# Redesigning a nanobody against a Streptomyces HicB antitoxin

The target is a type II toxin-antitoxin system HicB family antitoxin from Streptomyces.

Target sequence: MNTNTDWAFRVFEPHGSEGWRPYGDPDRWVGSITAADTEEGARHAIGRIVADLMTEWERTGLHHAMHVRVFLWHDEEGDTTDADFVVEVRPRSDFDTA

Starting nanobody, numbered sequentially like the target: QVQLQESGGGLVQPGGSLRLSCAASGSDFSGFDLGWYRQDPGKGRELVALIDPYFITLYAGSVKGRFTISRDNAKNTVYLEMSSLKPEDTAVYYCNAERRRPGSEPQDFWGQGTQVTVSS

The two are predicted to dock like this:
């Protein structure tokens, strides 16, 4: 029997010189995904969130310009300093592709 | 045959910095997920950071803001820039390359590991 958990998440975008704010509609890019209570389960949840972001950006032509962080918490959302995982999607640059 | 070779480990004081490198040979890794895992004595191997072919990065929360993963596909190399190092970062660090294929088992390749020791 697999043990599952809710992987809570919230997506943030840059705000100001060093700050971050909730990305887009604050009620849309937040929630939870039920998956195995393991690292592999967390990666699965992240994959679904990122796929949804990429789909939205592809339809709007913005994916190469978007910069977001996805914070993931075991069970329920907490402070960003307590996140179990952080995913960063950032614009590609000549330095990154060299 | 695929080979991964880590370098850049060593002994460093708390608050210090290290840069780990993993040079790959035997295949082009531009289509692989590349990553760093670490293993403490008495614990299982845990994920530290991943970077996919689209340069999307994933970090364990414990290293957020302190570690940066990057890749240089022209050099077939993945890096881990480690800063603000803490004693709890002491571990053997392993390079990993994973390729997903539709309908088949993923391919995993591992380096031999490099020791990072953070101690005063």
């Amino acid at each position: 029997m697999n043990t599952n958990t809710d992987w809570a998440f919230r997506v943030f975008e840059p705000h100001g010189s060093e700050g971050w704010r909730p990305y887009g509609d604050p009620d849309r890019w937040v929630g939870s995904i039920t998956a195995a209570d393991t690292e592999e389960g967390a990666r699965h949840a992240i994959g679904r969130i990122v796929a949804d972001l990429m789909t939205e950006w592809e339809r709007t032509g913005l994916h190469h310009a978007m910069h977001v962080r996805v914070f993931l918490w075991h069970d329920e959302e907490g402070d960003t300093t307590d996140a179990d995982f952080v995913v960063e999607v950032r614009p590609r640059s000549d330095f990154d592709t060299a | 045959q695929v080979q991964l070779q880590e370098s850049g480990g060593g002994l460093v004081q708390p608050g210090g910095s290290l840069r780990l490198s993993c040079a790959a040979s035997g295949s082009d890794f531009s289509g692989f997920d590349l990553g760093w895992y670490r293993q403490d004595p008495g614990k299982g191997r845990e994920l530290v950071a991943l970077i996919d072919p689209y340069f999307i990065t994933l970090y364990a929360g414990s290293v957020k803001g302190r570690f940066t993963i990057s890749r240089d596909n022209a050099k077939n190399t993945v890096y881990l820039e480690m800063s603000s190092l803490k004693p709890e970062d002491t571990a053997v660090y392993y390079c990993n390359a994973e390729r997903r294929r539709p309908g088949s088992e993923p391919q995993d390749f591992w380096g031999q590991g490099t020791q990072v020791t953070v101690s005063s």

However plausible they look, all structures and binding effects here are computed, not measured.

## I56G

Does I56G improve on the starting nanobody, our first template?

Prediction: No, it's a big step backward.

The binder's Ile56, in CDR2, rests against the target's Met54 and Val89. With glycine there, the model finds no convincing way to dock. Removing the side chain probably leaves this greasy patch uncovered and loosens the backbone.

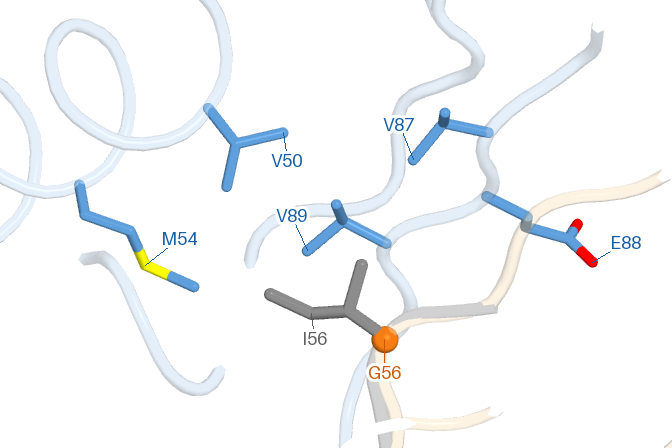
I56G overlaid on the template's pose near target Met54 and Val89, with the old side chain gray, the new residue orange and the target blue. These views use one predicted model apiece and draw its polar contacts as dashes; the text counts only contacts that most of the models share.

## Y54H + E98Y

How does Y54H + E98Y affect binding?

Prediction: Very unfavourably, with no reliable pose.

In the template, Tyr54 of CDR2 only grazes the target's Arg92, while Glu98 of CDR3 forms a salt bridge with the target's Arg43. Losing that charge pair is a plausible cause, though neither change is tested alone.

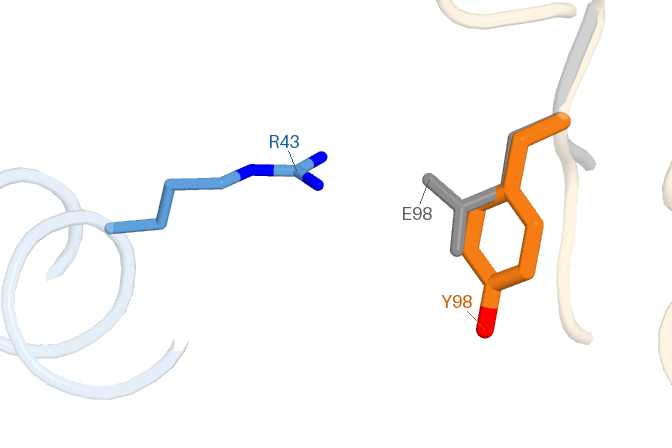
E98Y superimposed on the template's pose, beside target Arg43.

## T57W

Does T57W hurt binding?

Prediction: No, it helps.

The binder's Thr57 pairs backbone to backbone with Glu88, on a target strand. Tryptophan keeps that bond and gives up a second hydrogen bond, but lays its broad ring against the target's Glu88 and Arg90, which probably pays for the loss. Nearby contacts shuffle, with the binder's Phe55 gaining a backbone bond to Arg90. This variant becomes the template.

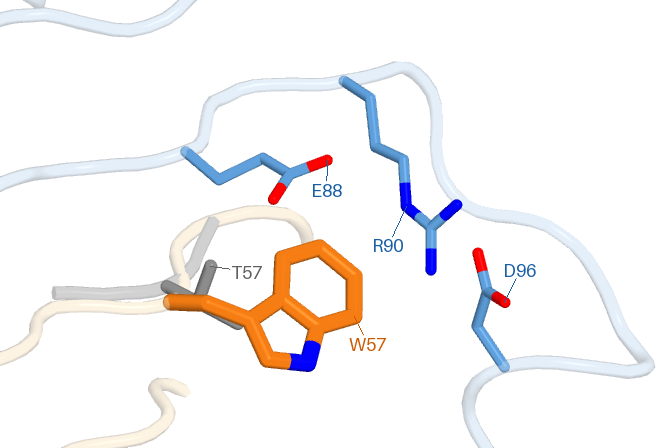
T57W with target Glu88, Arg90 and Asp96.

## F55G + W57M

Imagine the template with F55G + W57M. How would its affinity compare?

Prediction: Much lower.

The binder's Phe55 covers the target's Met54 and Val89 and bonds to the backbone of Arg90, whereas glycine makes no lasting contact. Met57 keeps the backbone pairing and touches Arg90 but no longer lies against Glu88. Removing two aromatic rings likely costs too much buried surface.

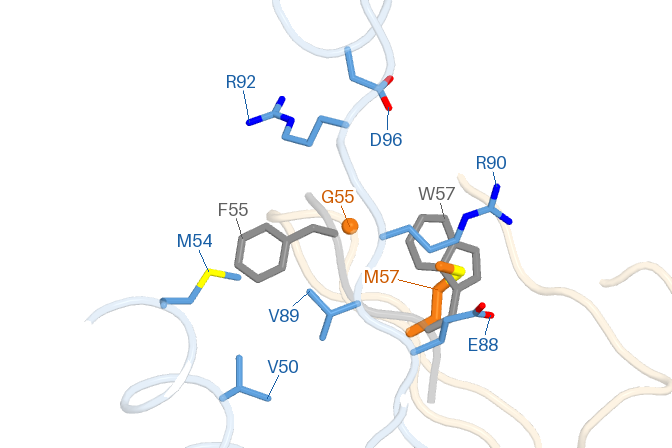
F55G + W57M near target Met54, Glu88, Val89 and Arg90.

## Y54A + I56E

Is Y54A + I56E an improvement over the template?

Prediction: No, it's far worse, and the docking is uncertain.

Alanine replaces a binder tyrosine that merely brushes the target's Arg92. Glutamate replaces Ile56, which in this template sits against the target's Val50. A charge in such nonpolar surroundings is the likelier culprit, but the pair cannot prove it.

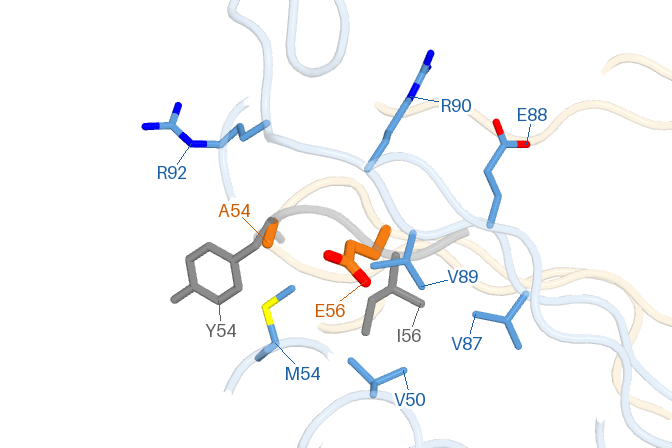
Y54A + I56E placed on the template's pose, near target Val50, Met54 and Arg92.

## W57E + L58M

What does W57E + L58M do to binding?

Prediction: The effect is favourable, and binding improves.

The binder's Glu57 preserves the backbone pairing and the contacts with the target's Glu88 and Arg90, and adds a salt bridge to Arg90. Next door in CDR2, Leu58 touches the target's Arg43, Ile46 and Phe85. The longer, more flexible methionine reaches Val87 as well.

Either change could drive the gain, which comes despite the binder's Phe55 losing its backbone bond. Both enter the template.

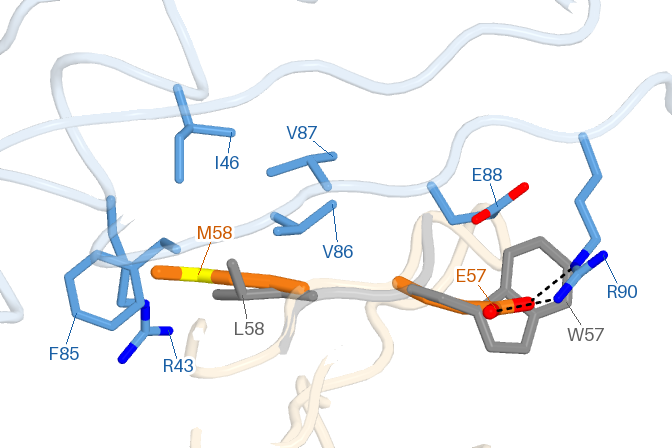
W57E + L58M with target Arg43, Ile46, Phe85, Val87, Glu88 and Arg90.

## R100I

Is R100I harmful to binding?

Prediction: Yes, it hurts.

Arg100, in the binder's CDR3, forms a salt bridge with the target's Glu40. Isoleucine cannot pair with a charge and finds no steady partner. The binder's Leu50 picks up a contact with the target's Arg43, apparently too little to compensate, so the template stays as it is.

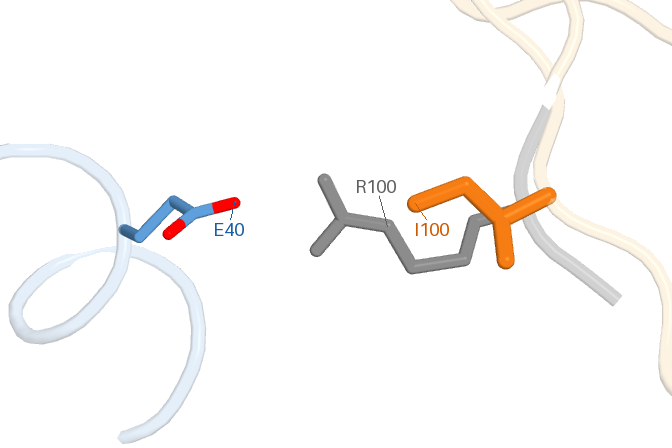
R100I beside target Glu40.

## Y54L + R100I

Suppose the template carries Y54L + R100I. Where does its affinity land?

Prediction: Higher than the template's.

Ile100 again gives up the bridge to the target's Glu40. But where the binder's Tyr54 hardly reaches the target's Arg92, leucine settles against the target's Met54, a good nonpolar match. Since R100I alone is a setback, the credit appears to belong to Y54L. Both changes are carried forward.

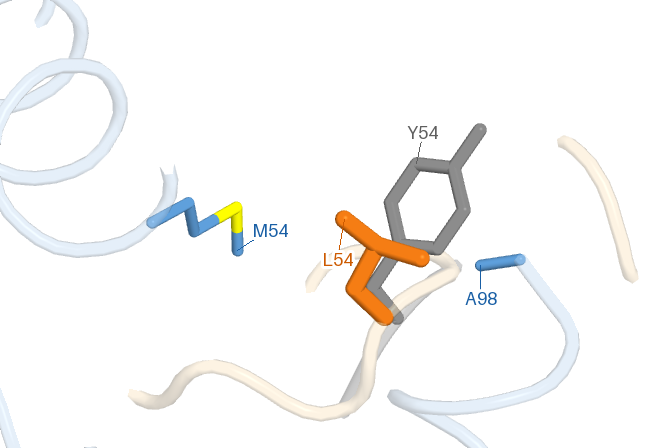
Y54L with target Met54 and Ala98.

## D33T + M58L

Does D33T + M58L beat the new template?

Prediction: No, it falls far behind, without a dependable pose.

Asp33, in the binder's CDR1, forms a salt bridge with the target's Arg43 that neutral threonine cannot replace. Leucine also shortens the reach of the binder's Met58 toward the target's Val87. Earlier templates dock with Leu58, so suspicion leans toward the lost charge.

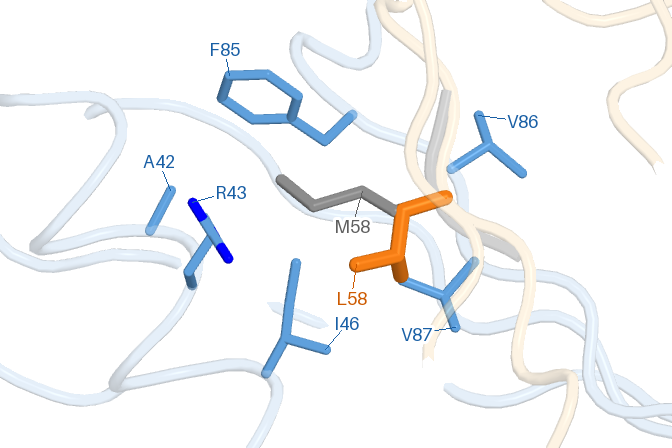
M58L overlaid on the template's pose, among target Arg43, Ile46, Phe85 and Val87.

## F55K + Y59S

How would you characterise the effect of F55K + Y59S?

Prediction: Strongly unfavourable, with no trustworthy complex.

The binder's Phe55 now lies against the target's Asp94, and its Tyr59 pairs with the backbone of the target's Val86. Lysine might seem to suit an aspartate, and serine can make the same backbone bond, so these contacts don't explain the result well.

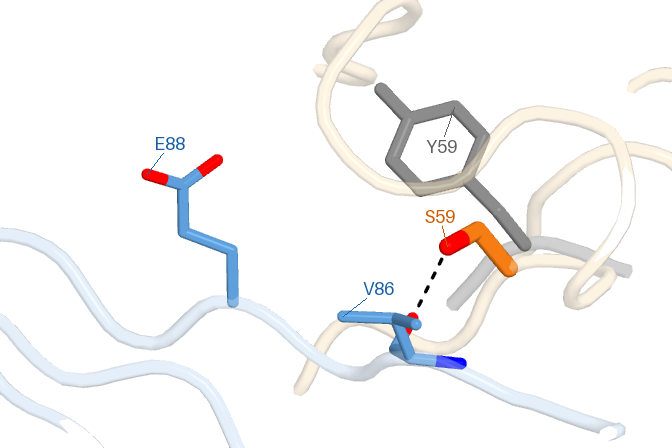
Y59S beside target Val86 and Glu88.

## D33S + E57Y

Does binding suffer with D33S + E57Y?

Prediction: Yes, badly.

The binder's Ser33 loses aspartate's bridge to the target's Arg43. Tyr57 keeps the backbone pairing but trades the Arg90 salt bridge for hydrogen bonds to the target's Arg90 and Asp96. The binder's Leu54 also slips off the target's Met54. The new bonds seem a poor exchange for two charge pairs.

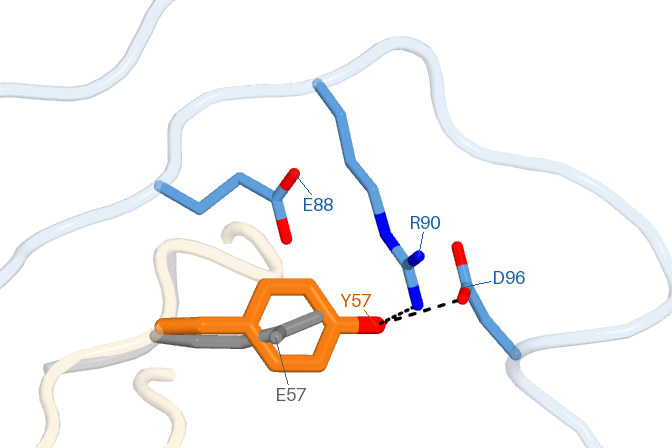
E57Y with target Glu88, Arg90 and Asp96.

## E57Q + M58V

Picture a version differing only by E57Q + M58V. How does its affinity compare?

Prediction: Far lower, and no pose is convincing.

Glutamine has the shape of the binder's Glu57 without the charge that attracts the target's Arg90. Valine is probably too short to span the target's Arg43, Ile46, Phe85 and Val87 as methionine does. Either loss could matter.

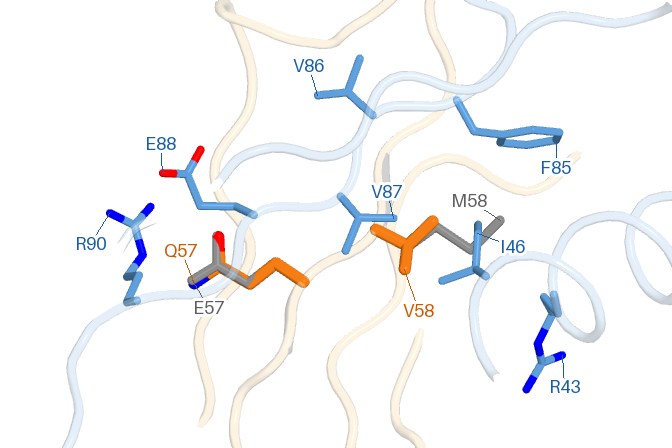
E57Q + M58V set on the template's pose, near target Ile46, Phe85, Val87 and Arg90.

## I56V + E57L

Is I56V + E57L a step up from the template?

Prediction: No, it's a long step down.

One carbon smaller than isoleucine, the binder's Val56 touches the target's Val50 instead of Met54 and Val89. Leu57 retains its hold on the target's Glu88 but loses Arg90 entirely. Backbone pairing seems insufficient without well-matched side chains.

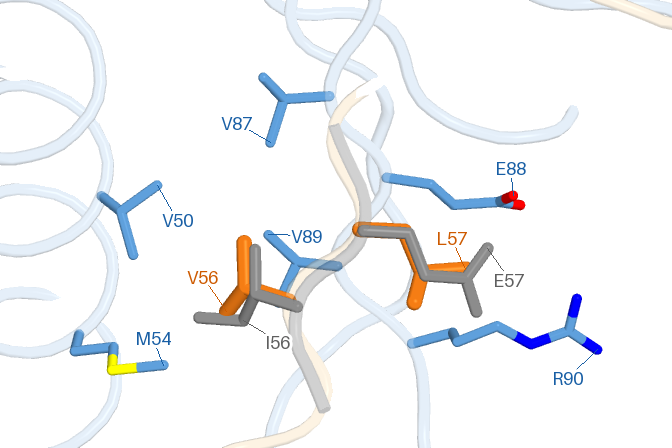
I56V + E57L with target Val50, Met54, Glu88, Val89 and Arg90.

## F55Q + I56R

What effect does F55Q + I56R have on binding?

Prediction: Binding suffers severely, and the model cannot place the nanobody with confidence.

Glutamine removes the binder's ring beside the target's Asp94, and arginine puts a long, charged chain where Ile56 meets the target's Met54 and Val89. That nonpolar patch probably suits a positive charge no better than a negative one.

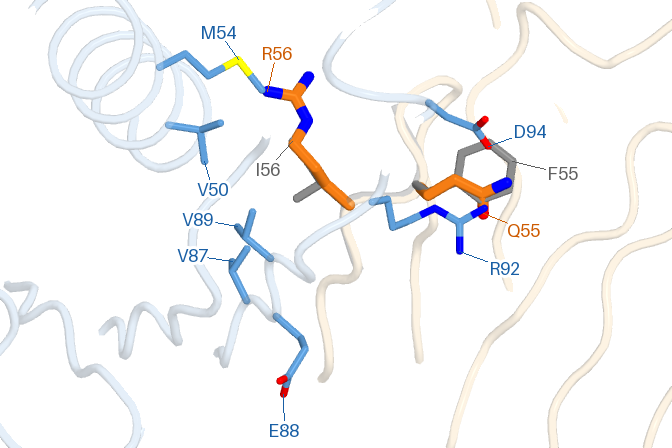
F55Q + I56R superimposed on the template's pose, near target Met54, Val89 and Asp94.

## F55D + E57M

Does F55D + E57M weaken binding?

Prediction: Yes, by a wide margin.

The binder's Asp55 loses phenylalanine's contact with the target's Asp94, perhaps through charge repulsion, and only skims Glu88. Met57 still lies along the target's Glu88 and Arg90 but cannot form the salt bridge. The binder's Leu54 and Lys64 also lose their contacts with the target's Met54 and Phe71, respectively.

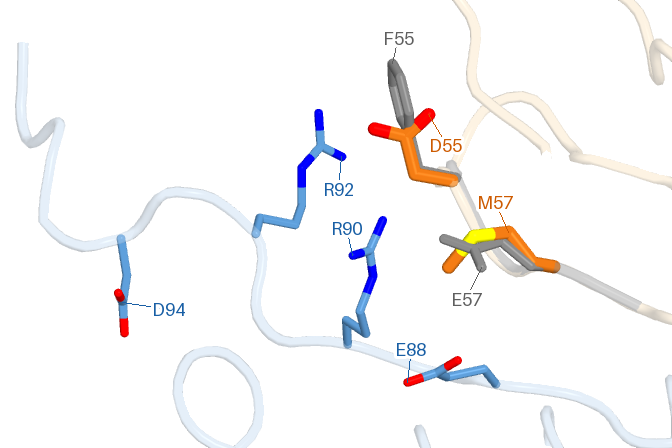
F55D + E57M with target Glu88, Arg90, Arg92 and Asp94.

## M58Y

If M58Y is the only change, how does affinity compare with the template's?

Prediction: It is much lower, with no credible pose.

The binder's Met58 fits between the target's helix, at Arg43 and Ile46, and its strand, at Phe85 and Val87. Tyrosine's rigid ring and polar tip are probably too bulky for that space.

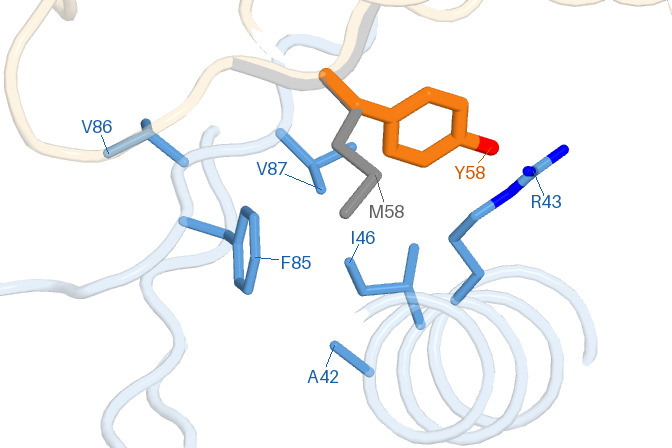
M58Y overlaid on the template's pose, among target Arg43, Ile46, Phe85 and Val87.

## The best design

The best design comes from the Y54L + R100I variant and differs from the start by Y54L + T57E + L58M + R100I. It is predicted to bind far better than the starting nanobody, with a confidently modelled interface.

Final sequence: QVQLQESGGGLVQPGGSLRLSCAASGSDFSGFDLGWYRQDPGKGRELVALIDPLFIEMYAGSVKGRFTISRDNAKNTVYLEMSSLKPEDTAVYYCNAERIRPGSEPQDFWGQGTQVTVSS

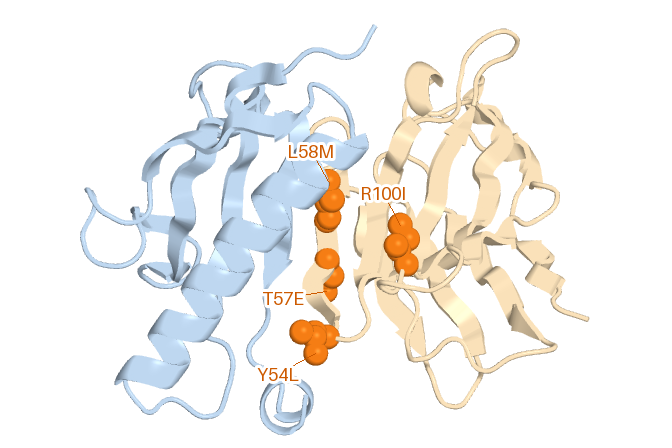
The final complex, with the target pale blue, the binder pale orange and side chains that differ from the start as orange spheres.

## What this target wants

The predictions favor a binder that pairs with the target's strand, using the backbones of CDR2 positions 57 and 59 and framework Gly61 against the target's Glu88, Val86 and Asp84. Framework Tyr37, Leu47 and Lys64 add support around the target's Glu39, Phe85 and Phe71.

Along CDR2, they favor leucine at 54 and isoleucine at 56 to cover the target's Met54 and Val89, phenylalanine at 55, and a flexible methionine at 58 between helix and strand. They also favor acids facing the target's arginines: Glu57 for Arg90, and Asp33 and Glu98 for Arg43. Ile100 is only a passenger, and arginine is predicted to do better there when that position alone is changed.

The clearest things to avoid are glycine at binder position 56 and tyrosine at 58. Charges at 56, replacements for Phe55 and loss of the acids at 33, 57 or 98 also look risky, although that evidence comes only from paired changes.